The target is a NUDIX hydrolase from Actinomycetes.

Target sequence: MNDLVARLWRSIGGSVQWRLLWLSQAKFMVGVTGIVRDGDGRVLLLRHRLWPEGRQWGLPTGGAMKGETFQETVVREVREETGLKVRVGELVQLKSGYRLRVEVAYEAEFAGGTMKIDPKEILEARWFAPDDLPEGTLESHRLLIFGKAN

Starting minibinder: MKVTAEIKKVDNAYGKRVAVQLFDENGKYLIAIYAKYKRGQVVFQPVVDPDPEATDEDIDLGYQLAEEAVKQ

Here is the predicted structure of the unmutated complex.
């Protein structure tokens, strides 16, 4: 037998129910990373100007934004950082973190476009063989490239 | 809590960005938080390989400083 609270809950519209649920729930920030590979099995890495010295090489990555899927986040980040187009494949990492963070990573295939970087943010972008990654590549990203997800 | 912060900013066609790097009192790297501000939204990048000794308080401080800096 439902109580008064359950009856009131059912009597309001779905949009209102969603807003009330949302206010009561924990909110997580989602970081999204793309493992972009070309037809030769090489992986796209970026050397970021703003990242810490000795840790500047990494996969395309960024935070999820309102109104997009995580796959769309991969496409957007690669386009913004390199000008390249990609086709997103399988989810290969889903990792929850303490206090606010979910990390996801997808495989992705290079699908065209010409490299166009903004040197104020990206120092260089290059394709690497997975067994010959540059010094200064983030260790967490090395693990993703070799498929040691989670 | 004896940490220092370095803040770097870039503003380009894709919006405002900041990087906040925290160091302990000996200059040891603890954490880097990267944030973008675009269309009224602050978006954080995943924490970049934090030092194992970075505390939850250090991480929260990093996010706090990044949010404040990127909105300026």
């Amino acid at each position: 037998m439902n109580d008064l609270v359950a009856r009131l809950w059912r009597s309001i519209g779905g949009s209102v129910q969603w807003r009330l649920l949302w206010l009561s729930q924990a909110k997580f920030m989602v970081g999204v990373t793309g493992i972009v590979r070309d037809g030769d099995g090489r992986v796209l890495l970026l050397r970021h100007r703003l990242w810490p010295e000795g840790r500047q090489w990494g996969l395309p990555t960024g935070g999820a934004m309102k109104g997009e899927t995580f796959q769309e986040t991969v496409v957007r980040e690669v386009r913004e950082e390199t000008g390249l187009k990609v086709r997103v494949g399988e989810l290969v990492q889903l990792k929850s973190g303490y206090r606010l963070r979910v990390e996801v990573a997808y495989e992705a295939e290079f699908a065209g476009g010409t490299m166009k970087i903004d040197p104020k943010e990206i120092l260089e972008a290059r394709w690497f063989a997975p067994d010959d990654l540059p010094e200064g590549t983030l260790e967490s990203h090395r693990l993703l490239i070799f498929g040691k997800a989670n | 809590m004896k940490v220092t912060a370095e803040i770097k900013k870039v503003d380009n066609a894709y919006g405002k960005r900041v990087a906040v790097q925290l160091f302990d009192e000996n200059g040891k790297y603890l954490i880097a938080i990267y944030a973008k501000y675009k269309r009224g939204q602050v978006v954080f990048q995943p924490v970049v390989d934090p030092d194992p000794e970075a505390t939850d308080e250090d991480i929260d401080l990093g996010y706090q400083l990044a949010e404040e800096a990127v909105k300026q």

Every structure and binding effect described here is predicted by computation, not measured.

## Mutant 1: Y29V, V48D

The double mutant Y29V, V48D is predicted to improve binding over the starting design. Tyr29 lies against target Pro52 and Arg55, whereas Val29 only grazes that arginine. Asp48, like the valine before it, rests on target Leu138. These contacts do not explain the gain, and neither mutation can be credited alone. This mutant becomes the template, the design on which further mutations are made.

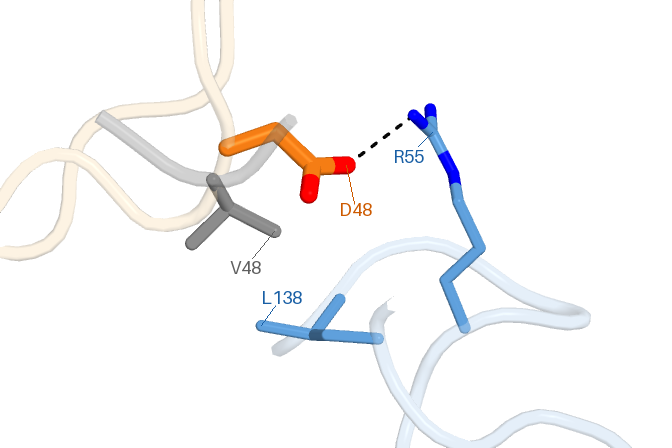
V48D near target Arg55 and Leu138, with the old side chain gray, the new one orange and target residues blue. Throughout, dashed lines are the polar contacts of just the one model drawn; only those that persist from model to model count as bonds in the text.

## Mutant 2: R39Y, D60W

Combining R39Y with D60W puts the design far behind in the prediction. Arg39 makes little contact, but Asp60 forms a salt bridge with target Arg99 that tryptophan cannot supply. Losing it is a plausible cause, though the mutant cannot be placed reliably on the target.

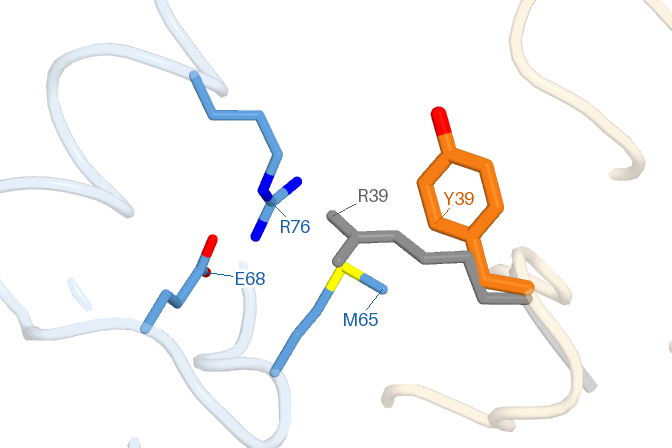
R39Y with target Met65, Glu68 and Arg76.

## Mutant 3: R17K, D48E

With R17K and D48E, predicted affinity is about the same. Both conserve charge: Lys17 keeps the salt bridge to target Glu121, while the longer Glu48 trades contact with target Leu138 for a salt bridge to target Arg55. The template is retained.

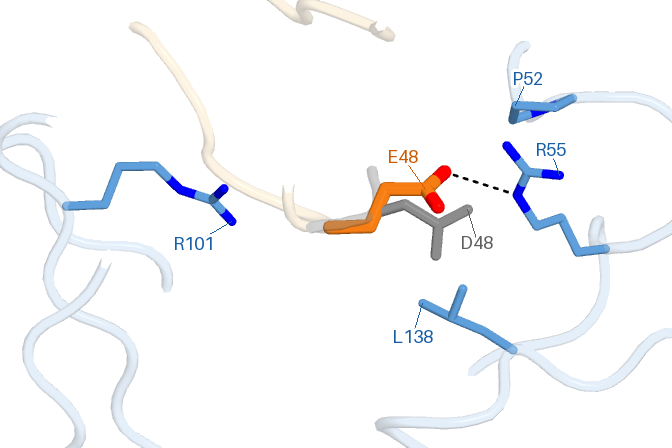
D48E among target Pro52, Arg55, Arg101 and Leu138.

## Mutant 4: V29E

V29E is predicted to stabilize the complex. Valine scarcely reaches target Arg55, but glutamate is longer and negatively charged, and forms a salt bridge with it. That pairing probably accounts for the gain, and Glu29 joins the template.

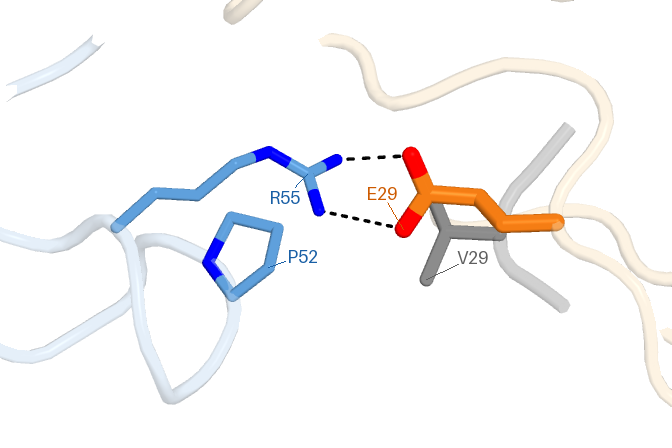
V29E beside target Pro52 and Arg55.

## Mutant 5: V18A, V47L

The predicted effect of V18A with V47L is positive. In a binder loop, Val47 touches target Trp51 and Pro52; leucine keeps both and also reaches target Leu138. Ala18 hardly meets the target, so better coverage of this hydrophobic patch is the likelier explanation, although the mutations are not separated. Both are carried forward.

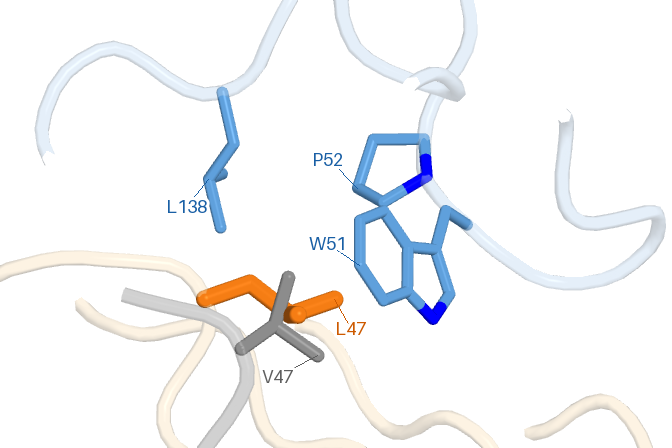
V47L with target Trp51, Pro52 and Leu138.

## Mutant 6: K38D

The charge reversal K38D leaves predicted binding essentially unchanged. Lys38 pairs with Glu80 on a target helix but sits near that helix's Arg76. Aspartate pairs with the arginine instead, while approaching target Glu77 and Glu80. Either charge thus seems to meet both attraction and repulsion. The template keeps lysine.

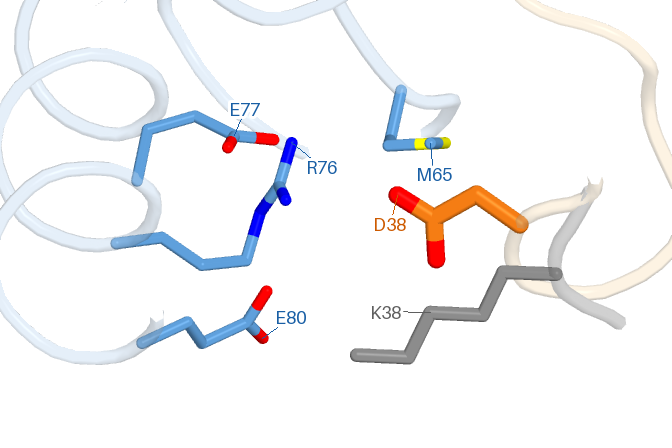
K38D near target Met65, Arg76, Glu77 and Glu80.

## Mutant 7: R17Y, K38I

Together, R17Y and K38I are predicted to impair binding severely. Both positions lose salt bridges, Arg17 to target Glu121 and Lys38 to target Glu80. Since position 38 tolerates charge reversal, suspicion falls on position 17, but isoleucine may also contribute.

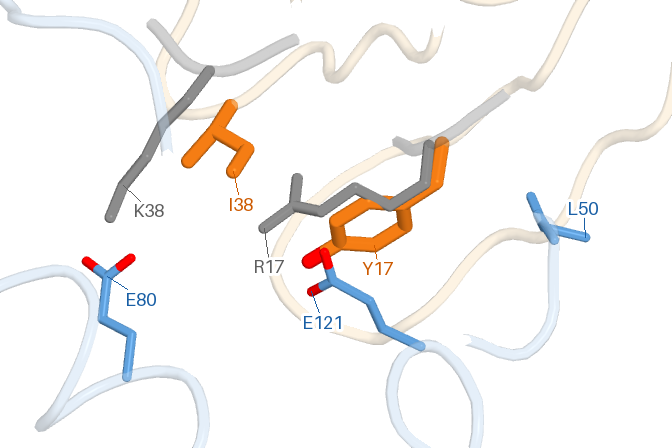
R17Y and K38I with target Leu50, Glu80 and Glu121.

## Mutant 8: L30P, L47A

Predicted affinity is much lower with L30P and L47A. No dependable model of the complex emerges, so any explanation is tentative. Alanine is probably too short to cover the patch that Leu47 occupies. Leu30 has no consistent target contact, but proline removes a backbone hydrogen-bond donor and could disrupt its strand.

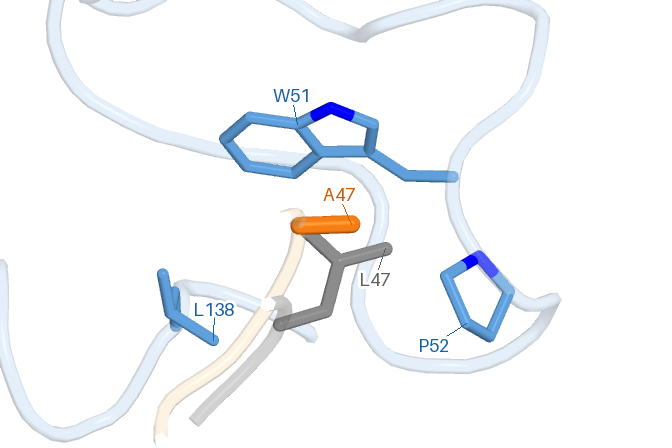
L47A with target Trp51, Pro52 and Leu138.

## Mutant 9: V10N, Y34R

The mutant carrying V10N and Y34R comes out far behind in the prediction. Tyr34 lies against target Leu50, Trp51 and Glu121 and hydrogen-bonds to the last; arginine retains only the tryptophan contact. Asn10 replaces valine's packing against target Lys120 with a hydrogen bond to its backbone. Lost packing at either strand position could be responsible.

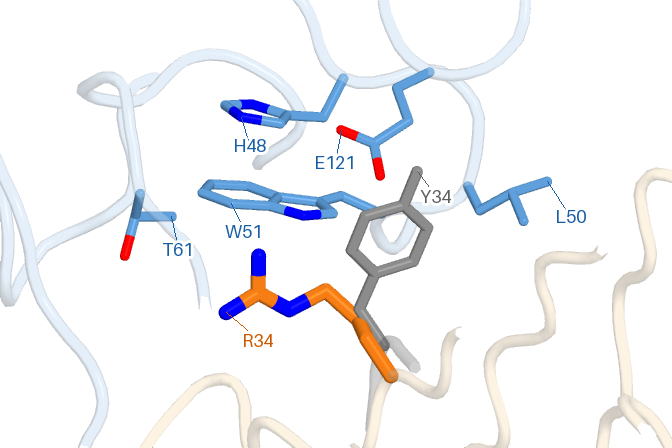
Y34R among target His48, Leu50, Trp51 and Glu121.

## Mutant 10: L47Y

L47Y alone is predicted to destabilize the complex greatly. Tyrosine still touches target Trp51 and Pro52 and adds a hydrogen bond to the backbone of target Leu50, but gives up target Leu138. Neighboring binder Asp48 also loses that contact, along with its hydrogen bond to target Glu139. The large ring apparently fits this patch less well than leucine.

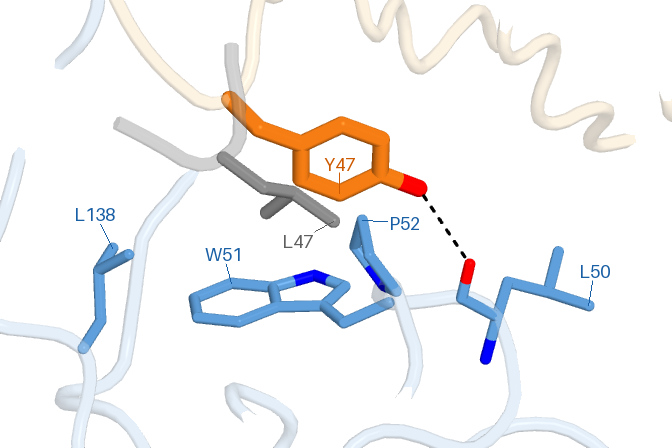
L47Y with target Leu50, Trp51, Pro52 and Leu138.

## Mutant 11: K8M, D56L

For K8M with D56L, the predicted effect is strongly negative. Met8 still contacts target Leu50 but lacks lysine's hydrogen bond to its backbone. In the binder helix, Asp56 has a salt bridge to target Arg99, whereas Leu56 only brushes target Tyr98. Either polar loss could matter.

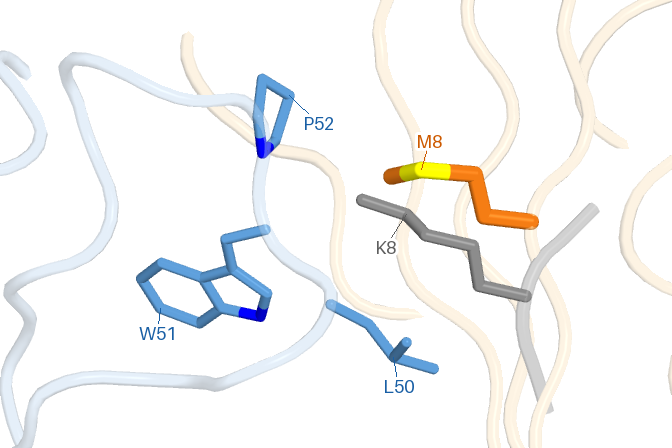
K8M beside target Leu50, Trp51 and Pro52.

## Mutant 12: A13R

A13R comes out level with the template in the prediction. The loop alanine hardly reaches target Asp118. Arg13 gains a backbone hydrogen bond there but brings its charge near target Lys116, and the effects may cancel. The mutation is not kept.

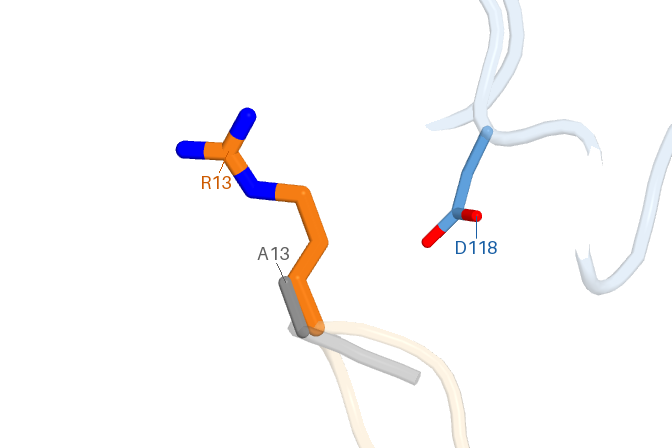
A13R near target Asp118.

## Mutant 13: D11K, V43S

Predicted affinity is higher with D11K and V43S. Position 11 only skims target Lys120 before and after, and Ser43 has less contact with target Gly63 than valine does. The contacts therefore offer no clear reason for the gain. Both mutations enter the template.

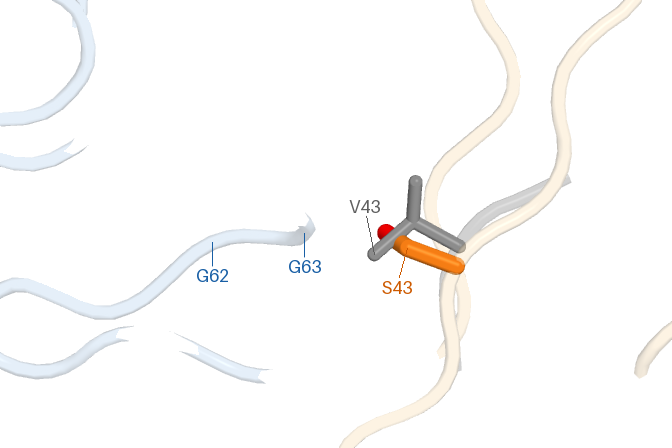
V43S beside target Gly62 and Gly63.

## Mutant 14: N12Y, D48I

Pairing N12Y with D48I is predicted to impair binding greatly. Tyr12 preserves asparagine's hydrogen bond to target Glu121 and adds packing. Asp48 accepts hydrogen bonds from target Glu139 and Ser140 at the start of a helix, where exposed backbone amides suit a carboxylate. Isoleucine forfeits these bonds, a likely cause, although the tyrosine's bulk cannot be excluded.

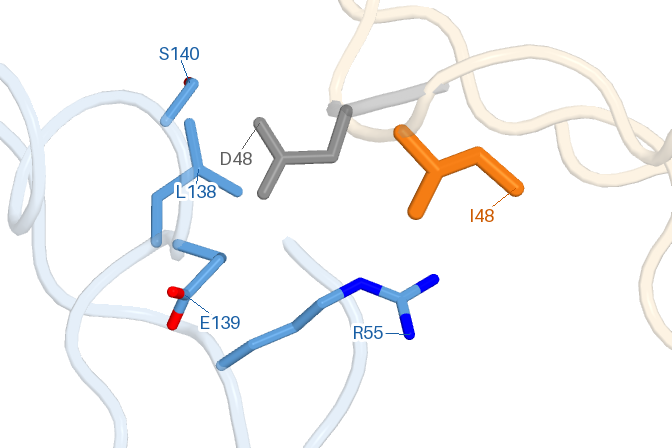
D48I with target Arg55, Leu138, Glu139 and Ser140.

## Mutant 15: A32R, Q45M

A32R with Q45M has a large negative predicted effect. Replacing the small Ala32 puts a positive charge near target Arg55, the partner of binder Glu29, and several binder contacts with target Leu50 and Pro52 disappear. Met45 keeps glutamine's contact with target Thr61 but not with target Trp51. Repulsion and crowding at position 32 are plausible causes.

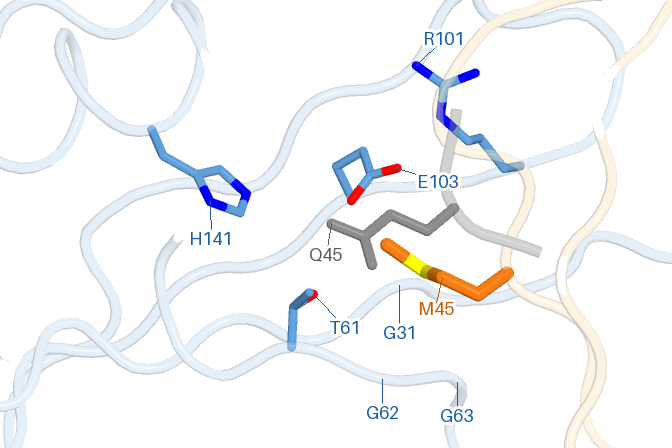
Q45M near target Thr61, Gly62, Gly63 and Arg101.

## Mutant 16: V10W, Q45T

Introducing V10W and Q45T makes predicted affinity far lower. Trp10 retains valine's contacts with target Leu50 and Lys120, but binder Lys8 and Tyr34 lose some packing. The shorter Thr45 nearly loses touch with target Trp51 and Thr61. Excess bulk at one site or insufficient reach at the other could explain the result.

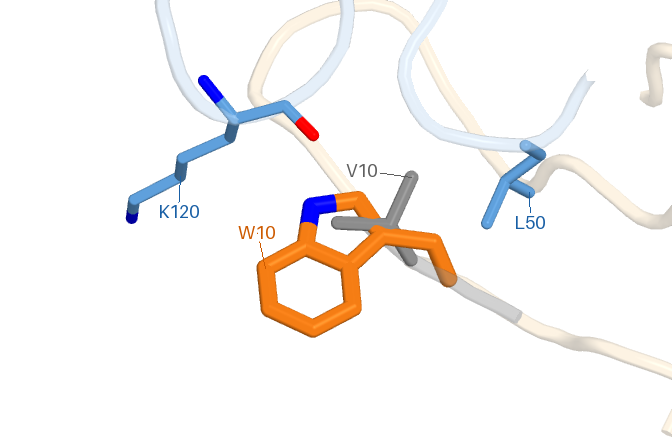
V10W with target Leu50 and Lys120.

## Mutant 17: Q45M

On its own, Q45M has a roughly neutral predicted effect. Methionine rests against target Gly62 instead of target Trp51 and Thr61, apparently an even exchange. This suggests that the large loss in mutant 15 depends on A32R, alone or in combination. Gln45 stays.

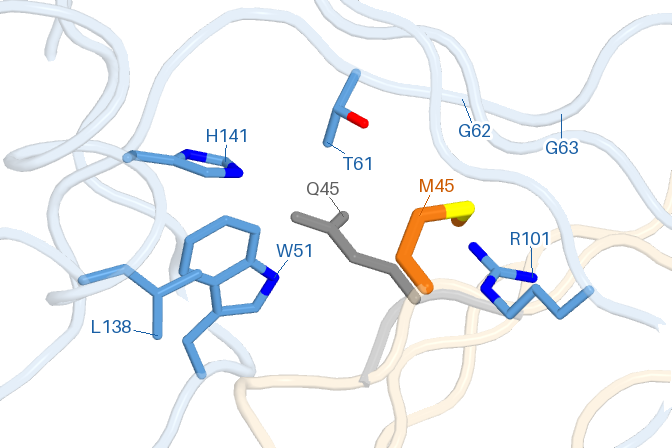
Q45M among target Trp51, Thr61, Gly62 and Gly63.

## The resulting design

The best design is mutant 13, which comes out far ahead of the start in the prediction. It carries D11K, V18A, Y29E, V43S, V47L and V48D.

Final sequence: MKVTAEIKKVKNAYGKRAAVQLFDENGKELIAIYAKYKRGQVSFQPLDDPDPEATDEDIDLGYQLAEEAVKQ

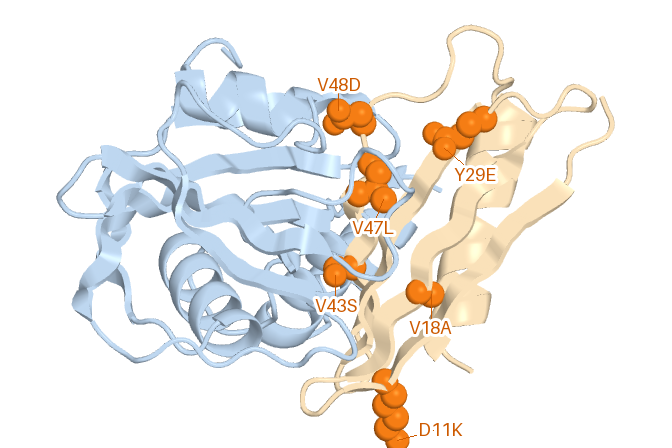
The final complex, with the target pale blue, the binder pale orange and side chains that differ from the start as orange spheres.

The predictions favor closely fitted nonpolar contacts around target Leu50, Trp51, Pro52 and Leu138, supplied by binder Leu47, Tyr34 and Val10. Around these, they favor complementary polar groups on the binder: glutamate at 29 for target Arg55, a positive residue at 17 for target Glu121, and acidic helix residues facing target Arg99. Position 48 also appears to prefer an acid, with aspartate capping the target helix at Glu139 and Ser140. Single mutants support the choices at 29 and 47; the others rest on paired mutations and contacts.

Binder positions 13, 38 and 45 each tolerate the one substitution tested alone. The predictions disfavor tyrosine at 47 and, less certainly, a very small residue there, a bulky positive residue at 32, and hydrophobic replacements for side chains that form salt bridges or hydrogen bonds to the target backbone.